# Contacts of a Helical Minibinder with Nitrilotriacetate Monooxygenase Component B

## The histidine face and its surroundings

The most distinctive residue of this site is a histidine, the one side chain there that is both aromatic and able to hydrogen-bond. It lies on a helix of the target, nitrilotriacetate monooxygenase component B, beside small alanines and a valine. Strands carrying an isoleucine and a proline border this helix, and acidic residues are scattered around the edge. The structures and the outcomes alike were computed, not measured, and the predicted effects on binding may be mistaken.

The target sequence, which may be one domain of the protein, was: MSAAHAFEPSPDHSRDLRTAFGCFGTGVTVICAQTPDGPVGMTANSFSAISLDPPLVLWAPSSSSKRHAAFVSAEHFCVHILAADQLSMARHFASNGTDFDAFDWYKGPLGAPTLRGCIAEFHCDTDAIHPAGDHSLILGLVRRVVHRANGKNGLLFDQSRFGQFSPTGPADQ

The starting binder, a minibinder of 80 residues, was: RRYGMSFEEQREPLRRKREFLRRLAAELRERIADSAASGDGSTSEPESREFQRELGLVQRALAKVEQKLAELDAAEAAQQ

The predicted pose of the binder on its target:
Amino acid sequence: MSAAHAFEPSPDHSRDLRTAFGCFGTGVTVICAQTPDGPVGMTANSFSAISLDPPLVLWAPSSSSKRHAAFVSAEHFCVHILAADQLSMARHFASNGTDFDAFDWYKGPLGAPTLRGCIAEFHCDTDAIHPAGDHSLILGLVRRVVHRANGKNGLLFDQSRFGQFSPTGPADQ
Amino acid sequence: RRYGMSFEEQREPLRRKREFLRRLAAELRERIADSAASGDGSTSEPESREFQRELGLVQRALAKVEQKLAELDAAEAAQQ
């Protein structure tokens, strides 16, 4: 039996803290914005739906990312909720923000690059940006939604592993 | 979203974005200067070029925010 591992957050325990954060499973998104230098995309698992009225979402790029400036500068962005069969897209935009040629994409209704085939899209105005330690919080006001009710499961990320949902009991209401 | 907002209510988020972008620009300028003056004297040209590219994006966004604030000032003056 494993004993609990208790610690105070510190630079010496940053990997332990990341492991503990990773126990909270998330969906996976790719977030896209247009820059004067071309389209930019970023895989993120920090997405949250925040409010229905007004319709608000948030996500948080790291301040150390080379793509951070593009997203905090953007007036519009698109959040793509990835399906379980879109793992290659998730891996691509985790490290490569500018090569869109491998994917079918187009300019969306607010001008942000939009990737086809995702189970949901949220087309947003950038509503607010707040510094938050080594990340920036970006709120988006959702102006348009596309939802593709095609039966696909969402791509999940849990304990640093990609996966998909498997129900453990009857559906709740 | 701009429906029914006063001029000052429209300015407030723009002023916050301006403040954020100004701070980010200052941080990027420091990183460019630090890469040129690092203790080992080494400057990675690709890294410095990337910070300069990022600063360019921030500066263009800042200019757009300033333009929107000026447009609000002009619209308010024309209404008076």

The histidine is the target's His68. In the starting model, Leu24 on the binder's first helix packed against it, while Phe20, on the same helix, lay on the target's Val72, Ile129 and Pro131. The binder's second helix placed Leu57 on the target's Pro36 and Ala70, Glu54 on Ala69, Glu50 on Lys66, Arg60 on Pro36 and Ala61 on Ser73. Lys68, also on that helix, formed a salt bridge with the target's Glu75.

## The Thr126 strand and the facing helix

Trial 1 combined two substitutions: arginine in place of Lys17 and glutamine in place of Glu54. Lys17, on helix 1, had only grazed the target's Val72, Ser73, Ala74, Glu75 and Ile129, whereas Glu54, on helix 2, packed against Ala69. The paired mutation was predicted to boost affinity for the target, and both substitutions were carried forward into the new parent. The side chain of Arg17 now hydrogen-bonded to the backbone of Thr126 and packed against that residue, while Gln54 kept the contact with Ala69. The longer, hydrogen-bonding arginine may explain the gain, but the trial did not separate it from the loss of charge at position 54.

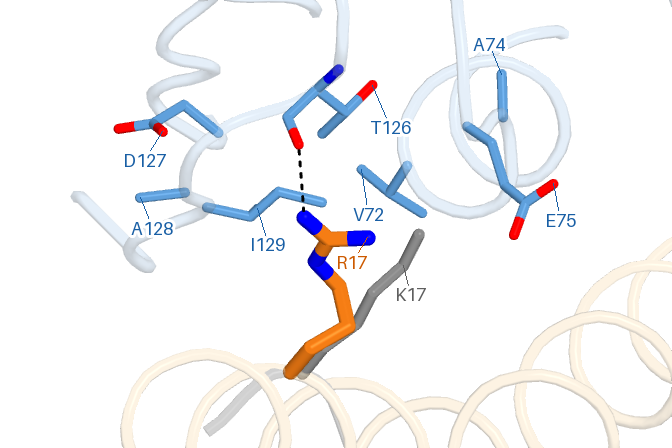
Close-up of arginine (orange) in place of Lys17 (gray), with the target's Val72, Glu75, Thr126 and Ile129 among the residues in blue. Here and below, any dashes link polar atoms that lie close in one sampled model; the text counts only contacts that most of the models share.

Trial 2 placed arginine in place of Gln52 and glycine in place of Ala61, both on helix 2. Gln52 had no steady contact with the target; Ala61 packed against Ser73. With both swapped in, the binder was predicted to bind much as the parent did, and the parent was retained. Arg52 still found no steady partner, and Gly61 only brushed Ser73. Elsewhere, Arg1 gained a salt bridge with the target's Asp127, Leu21 packed on Val72, and the backbone of Leu57 hydrogen-bonded to Ser73. These gains may have offset the thinner contact at position 61.

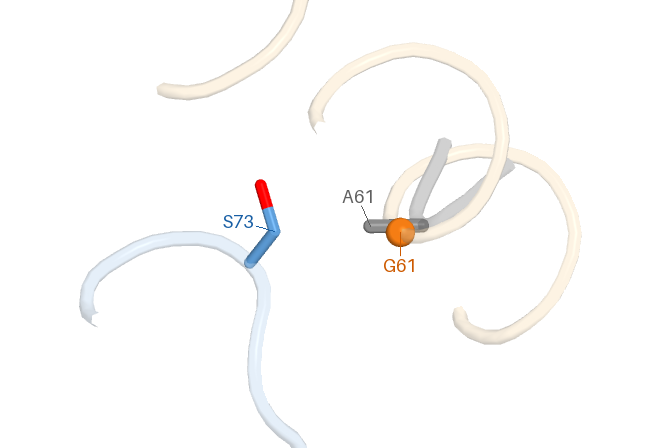
Close-up of glycine in place of Ala61, with the target's Ser73.

Trial 3 brought glutamine in place of Arg17, tyrosine in place of Glu50 and leucine in place of Arg60. Arg17 held the Thr126 contacts, Glu50 packed on the target's Lys66, and Arg60 lay against Pro36. Relative to the parent, the triple substitution was predicted to disfavor complex formation strongly, and it was not kept. Gln17 merely skimmed Val72. Tyr50 stayed on Lys66 and its side chain hydrogen-bonded to the backbone of Ser65 and Lys66, Leu60 stayed on Pro36, and Arg53 gained a salt bridge with Asp37. The clearest loss was at Thr126, which the shorter, uncharged glutamine did not reach, though the other two changes cannot be excluded as causes.

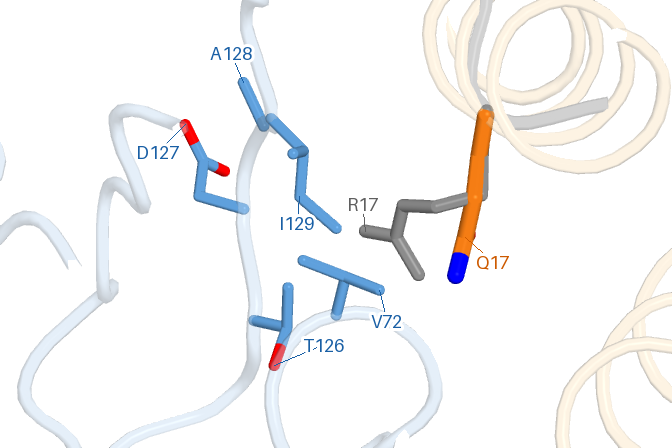
Close-up of glutamine in place of Arg17, with the target's Val72, Thr126, Asp127 and Ile129 among the residues drawn.

## The Ala69 and Pro36 surface

Trial 4 put phenylalanine in place of Gln54 and arginine in place of Lys64. In the parent, Gln54 packed against Ala69 and Lys64 formed a salt bridge with Glu75. The double mutation was predicted to compromise affinity severely, and the parent stood. The model gave no dependable placement for the variant, so its new contacts are unknown. Because arginine preserves the positive charge of Lys64, the bulk of phenylalanine beside Ala69 is the likelier problem, but this was not tested alone.

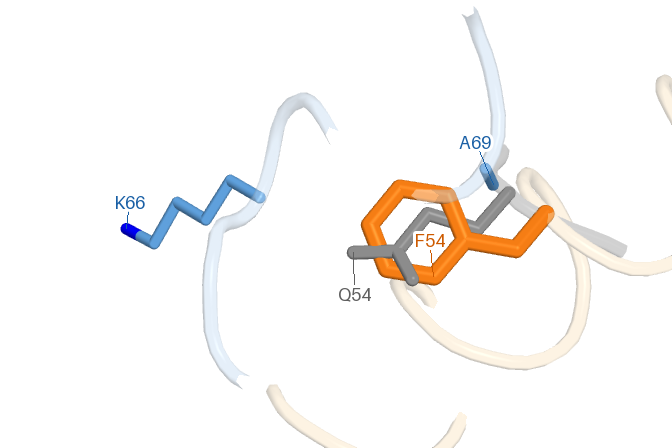
Close-up of phenylalanine in place of Gln54, with the target's Lys66 and Ala69.

Trial 5 introduced arginine in place of Leu57 and alanine in place of Val58. Leu57 packed on Pro36 and Ala70, while its neighbor Val58 made only slight contact with Ala69 and Ser73. With these swapped in, the binder was predicted to be far weaker, and neither substitution was kept. Again no reliable arrangement emerged from which to read contacts. A charged side chain is poorly suited to the nonpolar surface of Pro36 and Ala70, which may account for much of the loss.

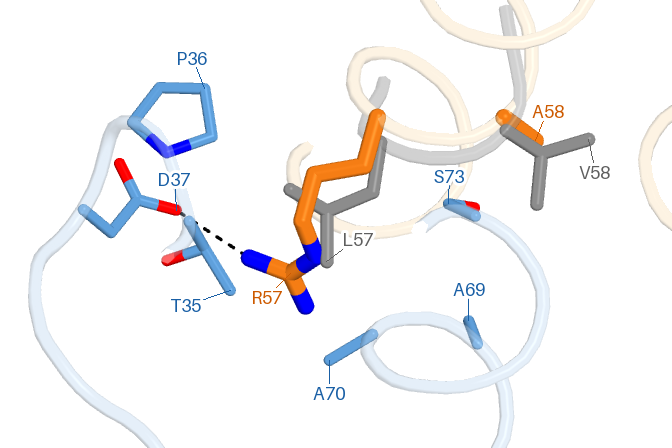
Close-up of arginine in place of Leu57 and alanine in place of Val58, with the target's Pro36, Ala69, Ala70 and Ser73 among the residues drawn.

Trial 6 joined serine in place of Arg2, glycine in place of Ala61 and leucine in place of Lys68. Arg2, in the loop before helix 1, formed a salt bridge with Asp127; Ala61 packed against Ser73; Lys68 paired with Glu75. Relative to the parent, the combination was predicted to disfavor complex formation, less drastically than the trial before it, and the parent remained. Ser2 had no steady contact, Gly61 only touched Ser73 lightly, and Leu68 did little more at Glu75, although Leu21 now packed on Val72 and Lys64 on Glu75. Glycine at position 61 had been tolerated in trial 2, so the loss of one or both salt bridges is the more plausible reason.

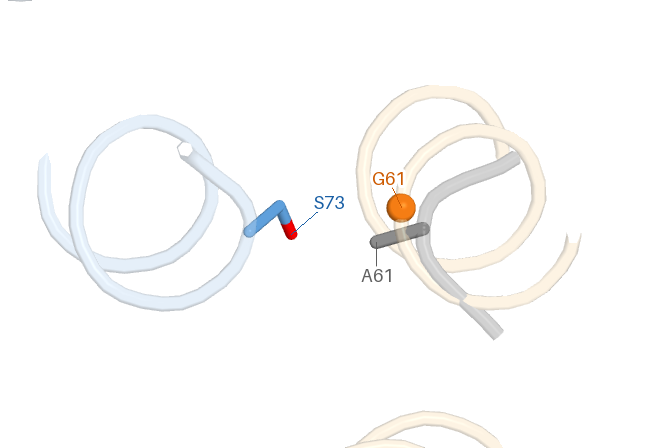
Close-up of glycine in place of Ala61, with the target's Ser73.

Trial 7 returned to helix 1, with glutamine in place of Arg17 and tyrosine in place of Arg23. Arg17 was bound to Thr126 as before, and Arg23 had no steady contact with the target. The pair of mutations was predicted to compromise affinity heavily, and it was set aside. Gln17 again just reached Val72, and Tyr23 touched nothing consistently. The shared loss at Thr126 makes this trial agree with trial 3, and an uncharged, shorter side chain at position 17 is the simplest explanation for both.

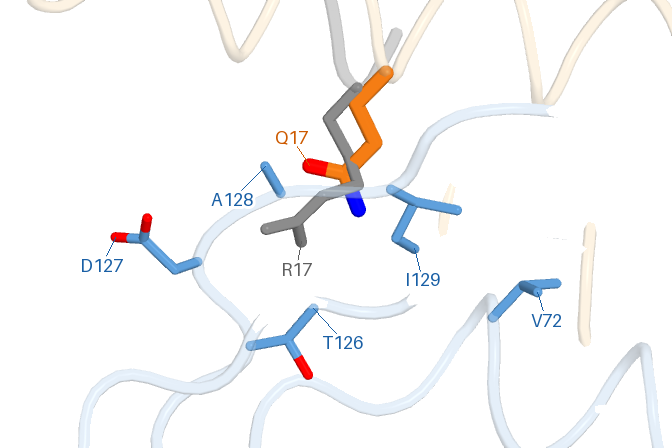
Close-up of glutamine in place of Arg17, with the target's Val72, Thr126, Asp127 and Ile129 among the residues drawn.

Trial 8 set phenylalanine in place of both Gln54 and Leu57. The parent residues covered Ala69 and the Pro36–Ala70 surface respectively. With both swapped in, the binder was predicted to be much weaker, and the parent was unchanged. No trustworthy pose was available to show where the rings would lie. Both positions stayed or became hydrophobic, so excess bulk is a reasonable suspect; which ring mattered more cannot be told.

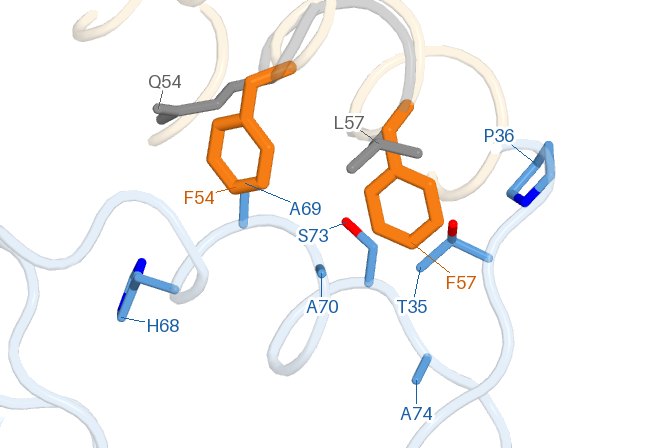
Close-up of phenylalanine in place of Leu57 and of Gln54, laid onto the earlier design's pose, with the target's Pro36, His68, Ala69 and Ala70 among the residues drawn.

Trial 9 paired serine in place of Gln54 with valine in place of Leu57 and arginine in place of Ala61. The old residues rested on Ala69, on Pro36 and Ala70, and on Ser73. Relative to the parent, the triple substitution was predicted to disfavor complex formation strongly, and none of it was retained. The variant's contacts could not be modelled with confidence. Serine and valine are smaller than the residues they replaced and arginine much larger than alanine, so a poorer fit is likely, without showing which change was responsible.

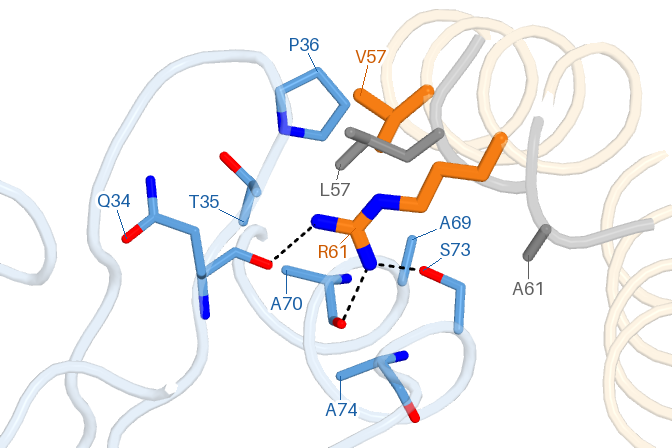
Close-up of valine in place of Leu57 and arginine in place of Ala61, with the target's Pro36, Ala69, Ala70 and Ser73 among the residues drawn.

Trial 10 united valine in place of Arg17 with methionine in place of Leu57. Arg17 supplied the Thr126 contacts and Leu57 those to Pro36 and Ala70. The double mutation was predicted to compromise affinity severely, so the parent was kept. The new contacts could not be resolved. Methionine is nonpolar and close to leucine in size, which points toward the loss of the polar arginine, but the effect of methionine was never isolated.

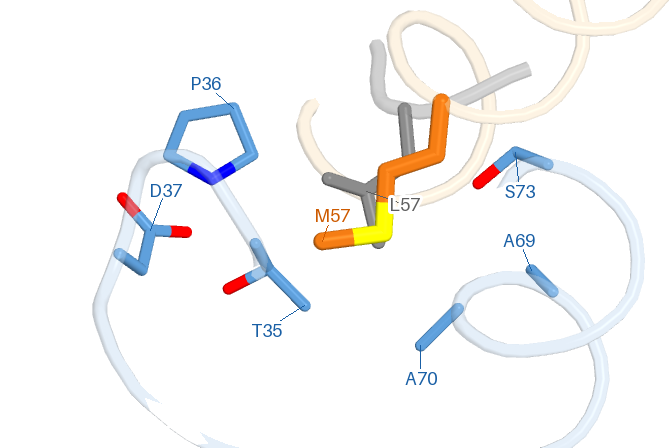
Close-up of methionine in place of Leu57, with the target's Pro36, Ala69, Ala70 and Ser73 among the residues drawn.

## The His68 contact and the outer charges

Trial 11 gathered lysine in place of Pro13, tyrosine in place of Leu24 and alanine in place of Pro46. Leu24 now only skirted His68 and Val72, while neither proline had a steady contact with the target. With all three swapped in, the binder was predicted to be stronger, and they were carried forward together into a new parent. Tyr24 hydrogen-bonded to His68 and packed against His68, Ala69 and Val72; Lys13 formed a salt bridge with Asp127; Ala46 touched nothing steadily. Arg53 also paired with Asp37, Leu57 packed on Ala69 and Lys64 on Glu75. Tyrosine offers both an aromatic ring and a hydroxyl group, which suits a histidine, but the new salt bridge may have contributed as well.

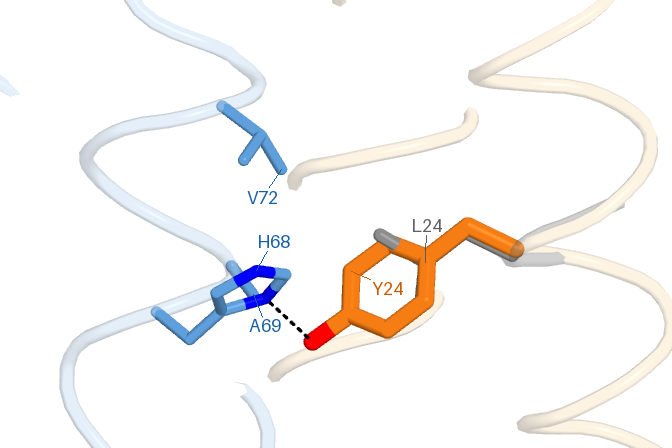
Close-up of tyrosine in place of Leu24, with the target's His68, Ala69 and Val72.

Trial 12 exchanged two helix 1 residues, with serine in place of Arg16 and glutamine in place of Glu30. Neither old side chain had a steady contact with the target. Relative to the parent, the pair was predicted to leave complex formation essentially unaffected, and the parent held. The new residues were equally uninvolved, and only the packing of Lys64 on Glu75 was lost. Positions that do not meet the target would be expected to matter little.

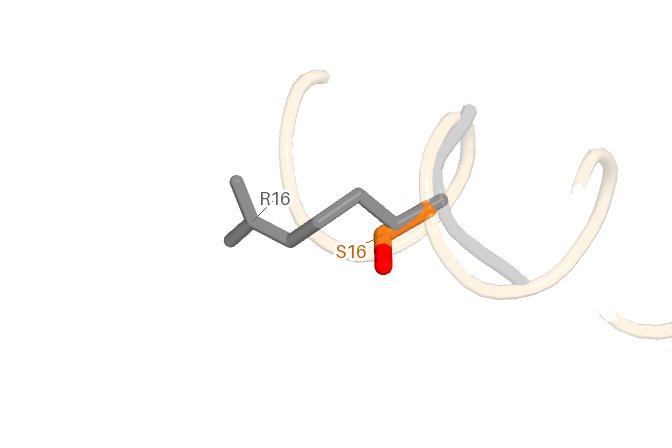
Close-up of serine in place of Arg16, where no target residue is close enough to be drawn.

Trial 13 comprised serine in place of Arg1, alanine in place of Ser48 and glutamate in place of Lys68. The first two positions had no steady contact, whereas Lys68 formed its salt bridge with Glu75. The triple mutation was predicted to spare affinity, and the parent was not replaced. Glu68 lay near Glu75 with the same negative charge, which would ordinarily be unfavorable. The contacts do not explain why the prediction held steady, though it suggests that this peripheral salt bridge contributed little in this parent.

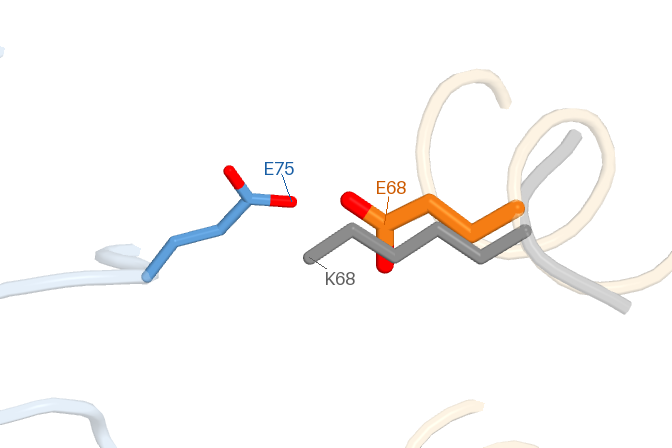
Close-up of glutamate in place of Lys68, with the target's Glu75.

Trial 14 kept the same changes at two positions, serine in place of Arg1 and alanine in place of Ser48, and added glycine in place of Ala61, which packed against Ser73. The resulting binder was predicted to bind about as well as the parent, which again was retained. Gly61 made only light contact with Ser73, and Leu57 lost its packing on Pro36 and Ala69. In compensation, perhaps, the backbone of Leu57 hydrogen-bonded to Ser73, Leu21 packed on Val72 and Tyr3 on Asp53.

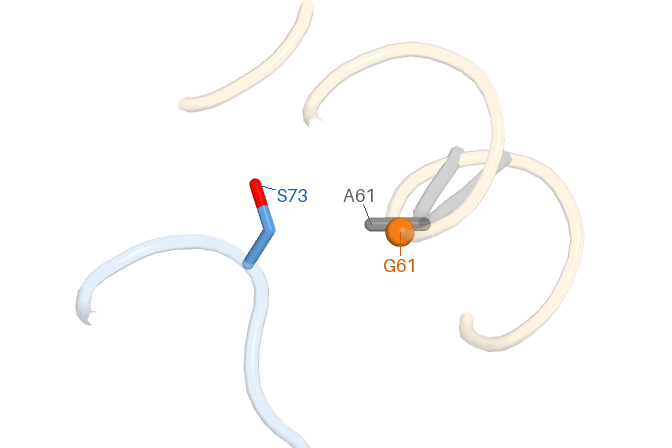
Close-up of glycine in place of Ala61, with the target's Ser73.

## The Val72, Ile129 and Pro131 pocket

Trial 15 presented lysine in place of Arg17, isoleucine in place of Phe20 and glutamate in place of Arg53. Arg17 packed on Thr126, Phe20 on Val72, Ile129 and Pro131, and Arg53 was paired with Asp37. Relative to the parent, the combination was predicted to disfavor complex formation strongly, and it was dropped. The whole pose shifted. Lys17 just met Glu75, Ile20 kept Ile129 and Pro131 but not Val72, and Glu53 had no steady contact. Tyr24 exchanged its hydrogen bond with His68 for one with Ser136 and left Ala69, while Lys13 packed on Asp127 and Arg23 on Pro131. Isoleucine fills less space than phenylalanine, and glutamate cannot form a salt bridge with Asp37; either could have contributed.

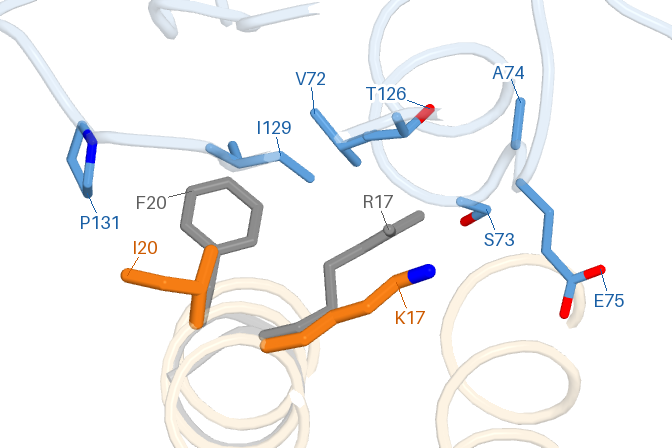
Close-up of isoleucine in place of Phe20 and lysine in place of Arg17, with the target's Val72, Glu75, Thr126, Ile129 and Pro131 among the residues drawn.

Trial 16 coupled asparagine in place of Phe20 with serine in place of Val58. Phe20 filled the same hydrophobic pocket as before, and Val58 only lightly met Ala69 and Ser73. The double mutation was predicted to compromise affinity severely, and the parent stayed in place. The side chain of Asn20 hydrogen-bonded to the backbone of Ile129 but lost the packing, while Ser58 kept its slight contacts. Arg17 left Thr126 to hydrogen-bond with the backbone of Ser73, Tyr24 left Ala69, and Arg53 lost Asp37. A small polar side chain is a poor substitute for an aromatic one in a nonpolar pocket, which probably explains much of the loss.

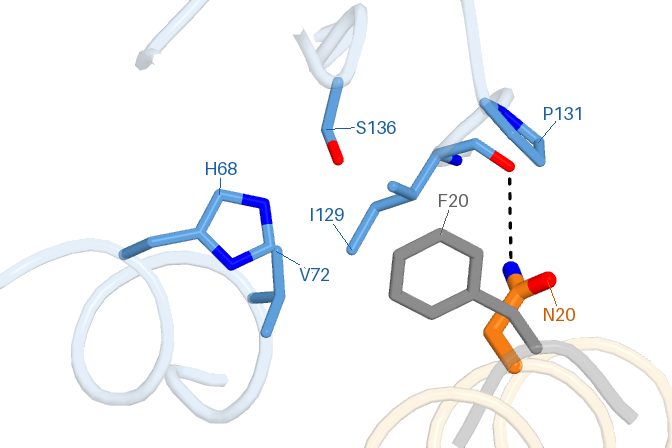
Close-up of asparagine in place of Phe20, with the target's His68, Val72, Ile129, Pro131 and Ser136.

## The final complex

The parent set in trial 11 was never displaced and is the final design. It carries Lys13, Arg17, Tyr24, Ala46 and Gln54, and was predicted to bind far better than the starting binder.

The final binder sequence was: RRYGMSFEEQREKLRRRREFLRRYAAELRERIADSAASGDGSTSEAESREFQRQLGLVQRALAKVEQKLAELDAAEAAQQ

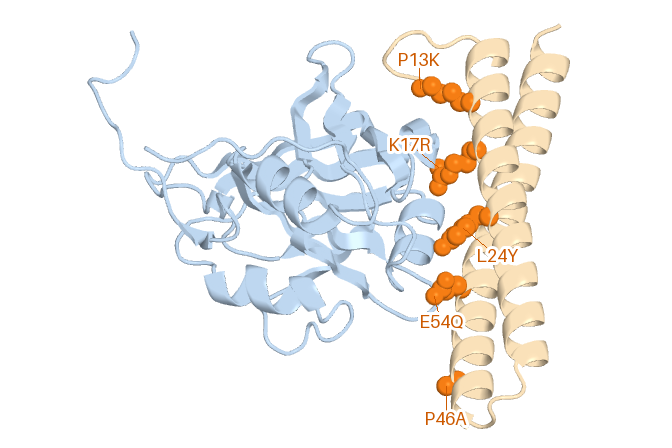
The whole final complex, with the target in pale blue, the binder in pale orange, and the side chains that differ from the start as orange spheres.

## What this target wants from a binder

The predictions favor a large aromatic side chain at position 20, where phenylalanine meets the target's Val72, Ile129 and Pro131. Isoleucine and asparagine there both accompanied large predicted losses, though never alone. At position 24 they favor tyrosine, which can both stack its nonpolar surface on the His68 face and hydrogen-bond to that histidine.

Position 17 favors arginine, which reaches Thr126. Glutamine, valine and lysine each appeared only in combinations predicted to be much worse than the parent. Position 57 favors leucine against Pro36, Ala69 and Ala70; arginine, phenylalanine, valine and methionine all came with large predicted losses, but always beside another change. Gln54 is similarly best left alone, since both phenylalanine and serine fared badly in company.

Around the edge, positive charges suit the target's acidic residues: Lys13 near Asp127 and Arg53 near Asp37. The pairing of Lys68 with Glu75 seems less demanding, because glutamate was tolerated there in one combination. Position 61 accepts alanine or glycine with little predicted difference, while the one trial with arginine there was poor. What the predictions advise against, above all, is trading the central nonpolar contacts for polar or ill-fitting side chains, even when a new hydrogen bond appears in exchange.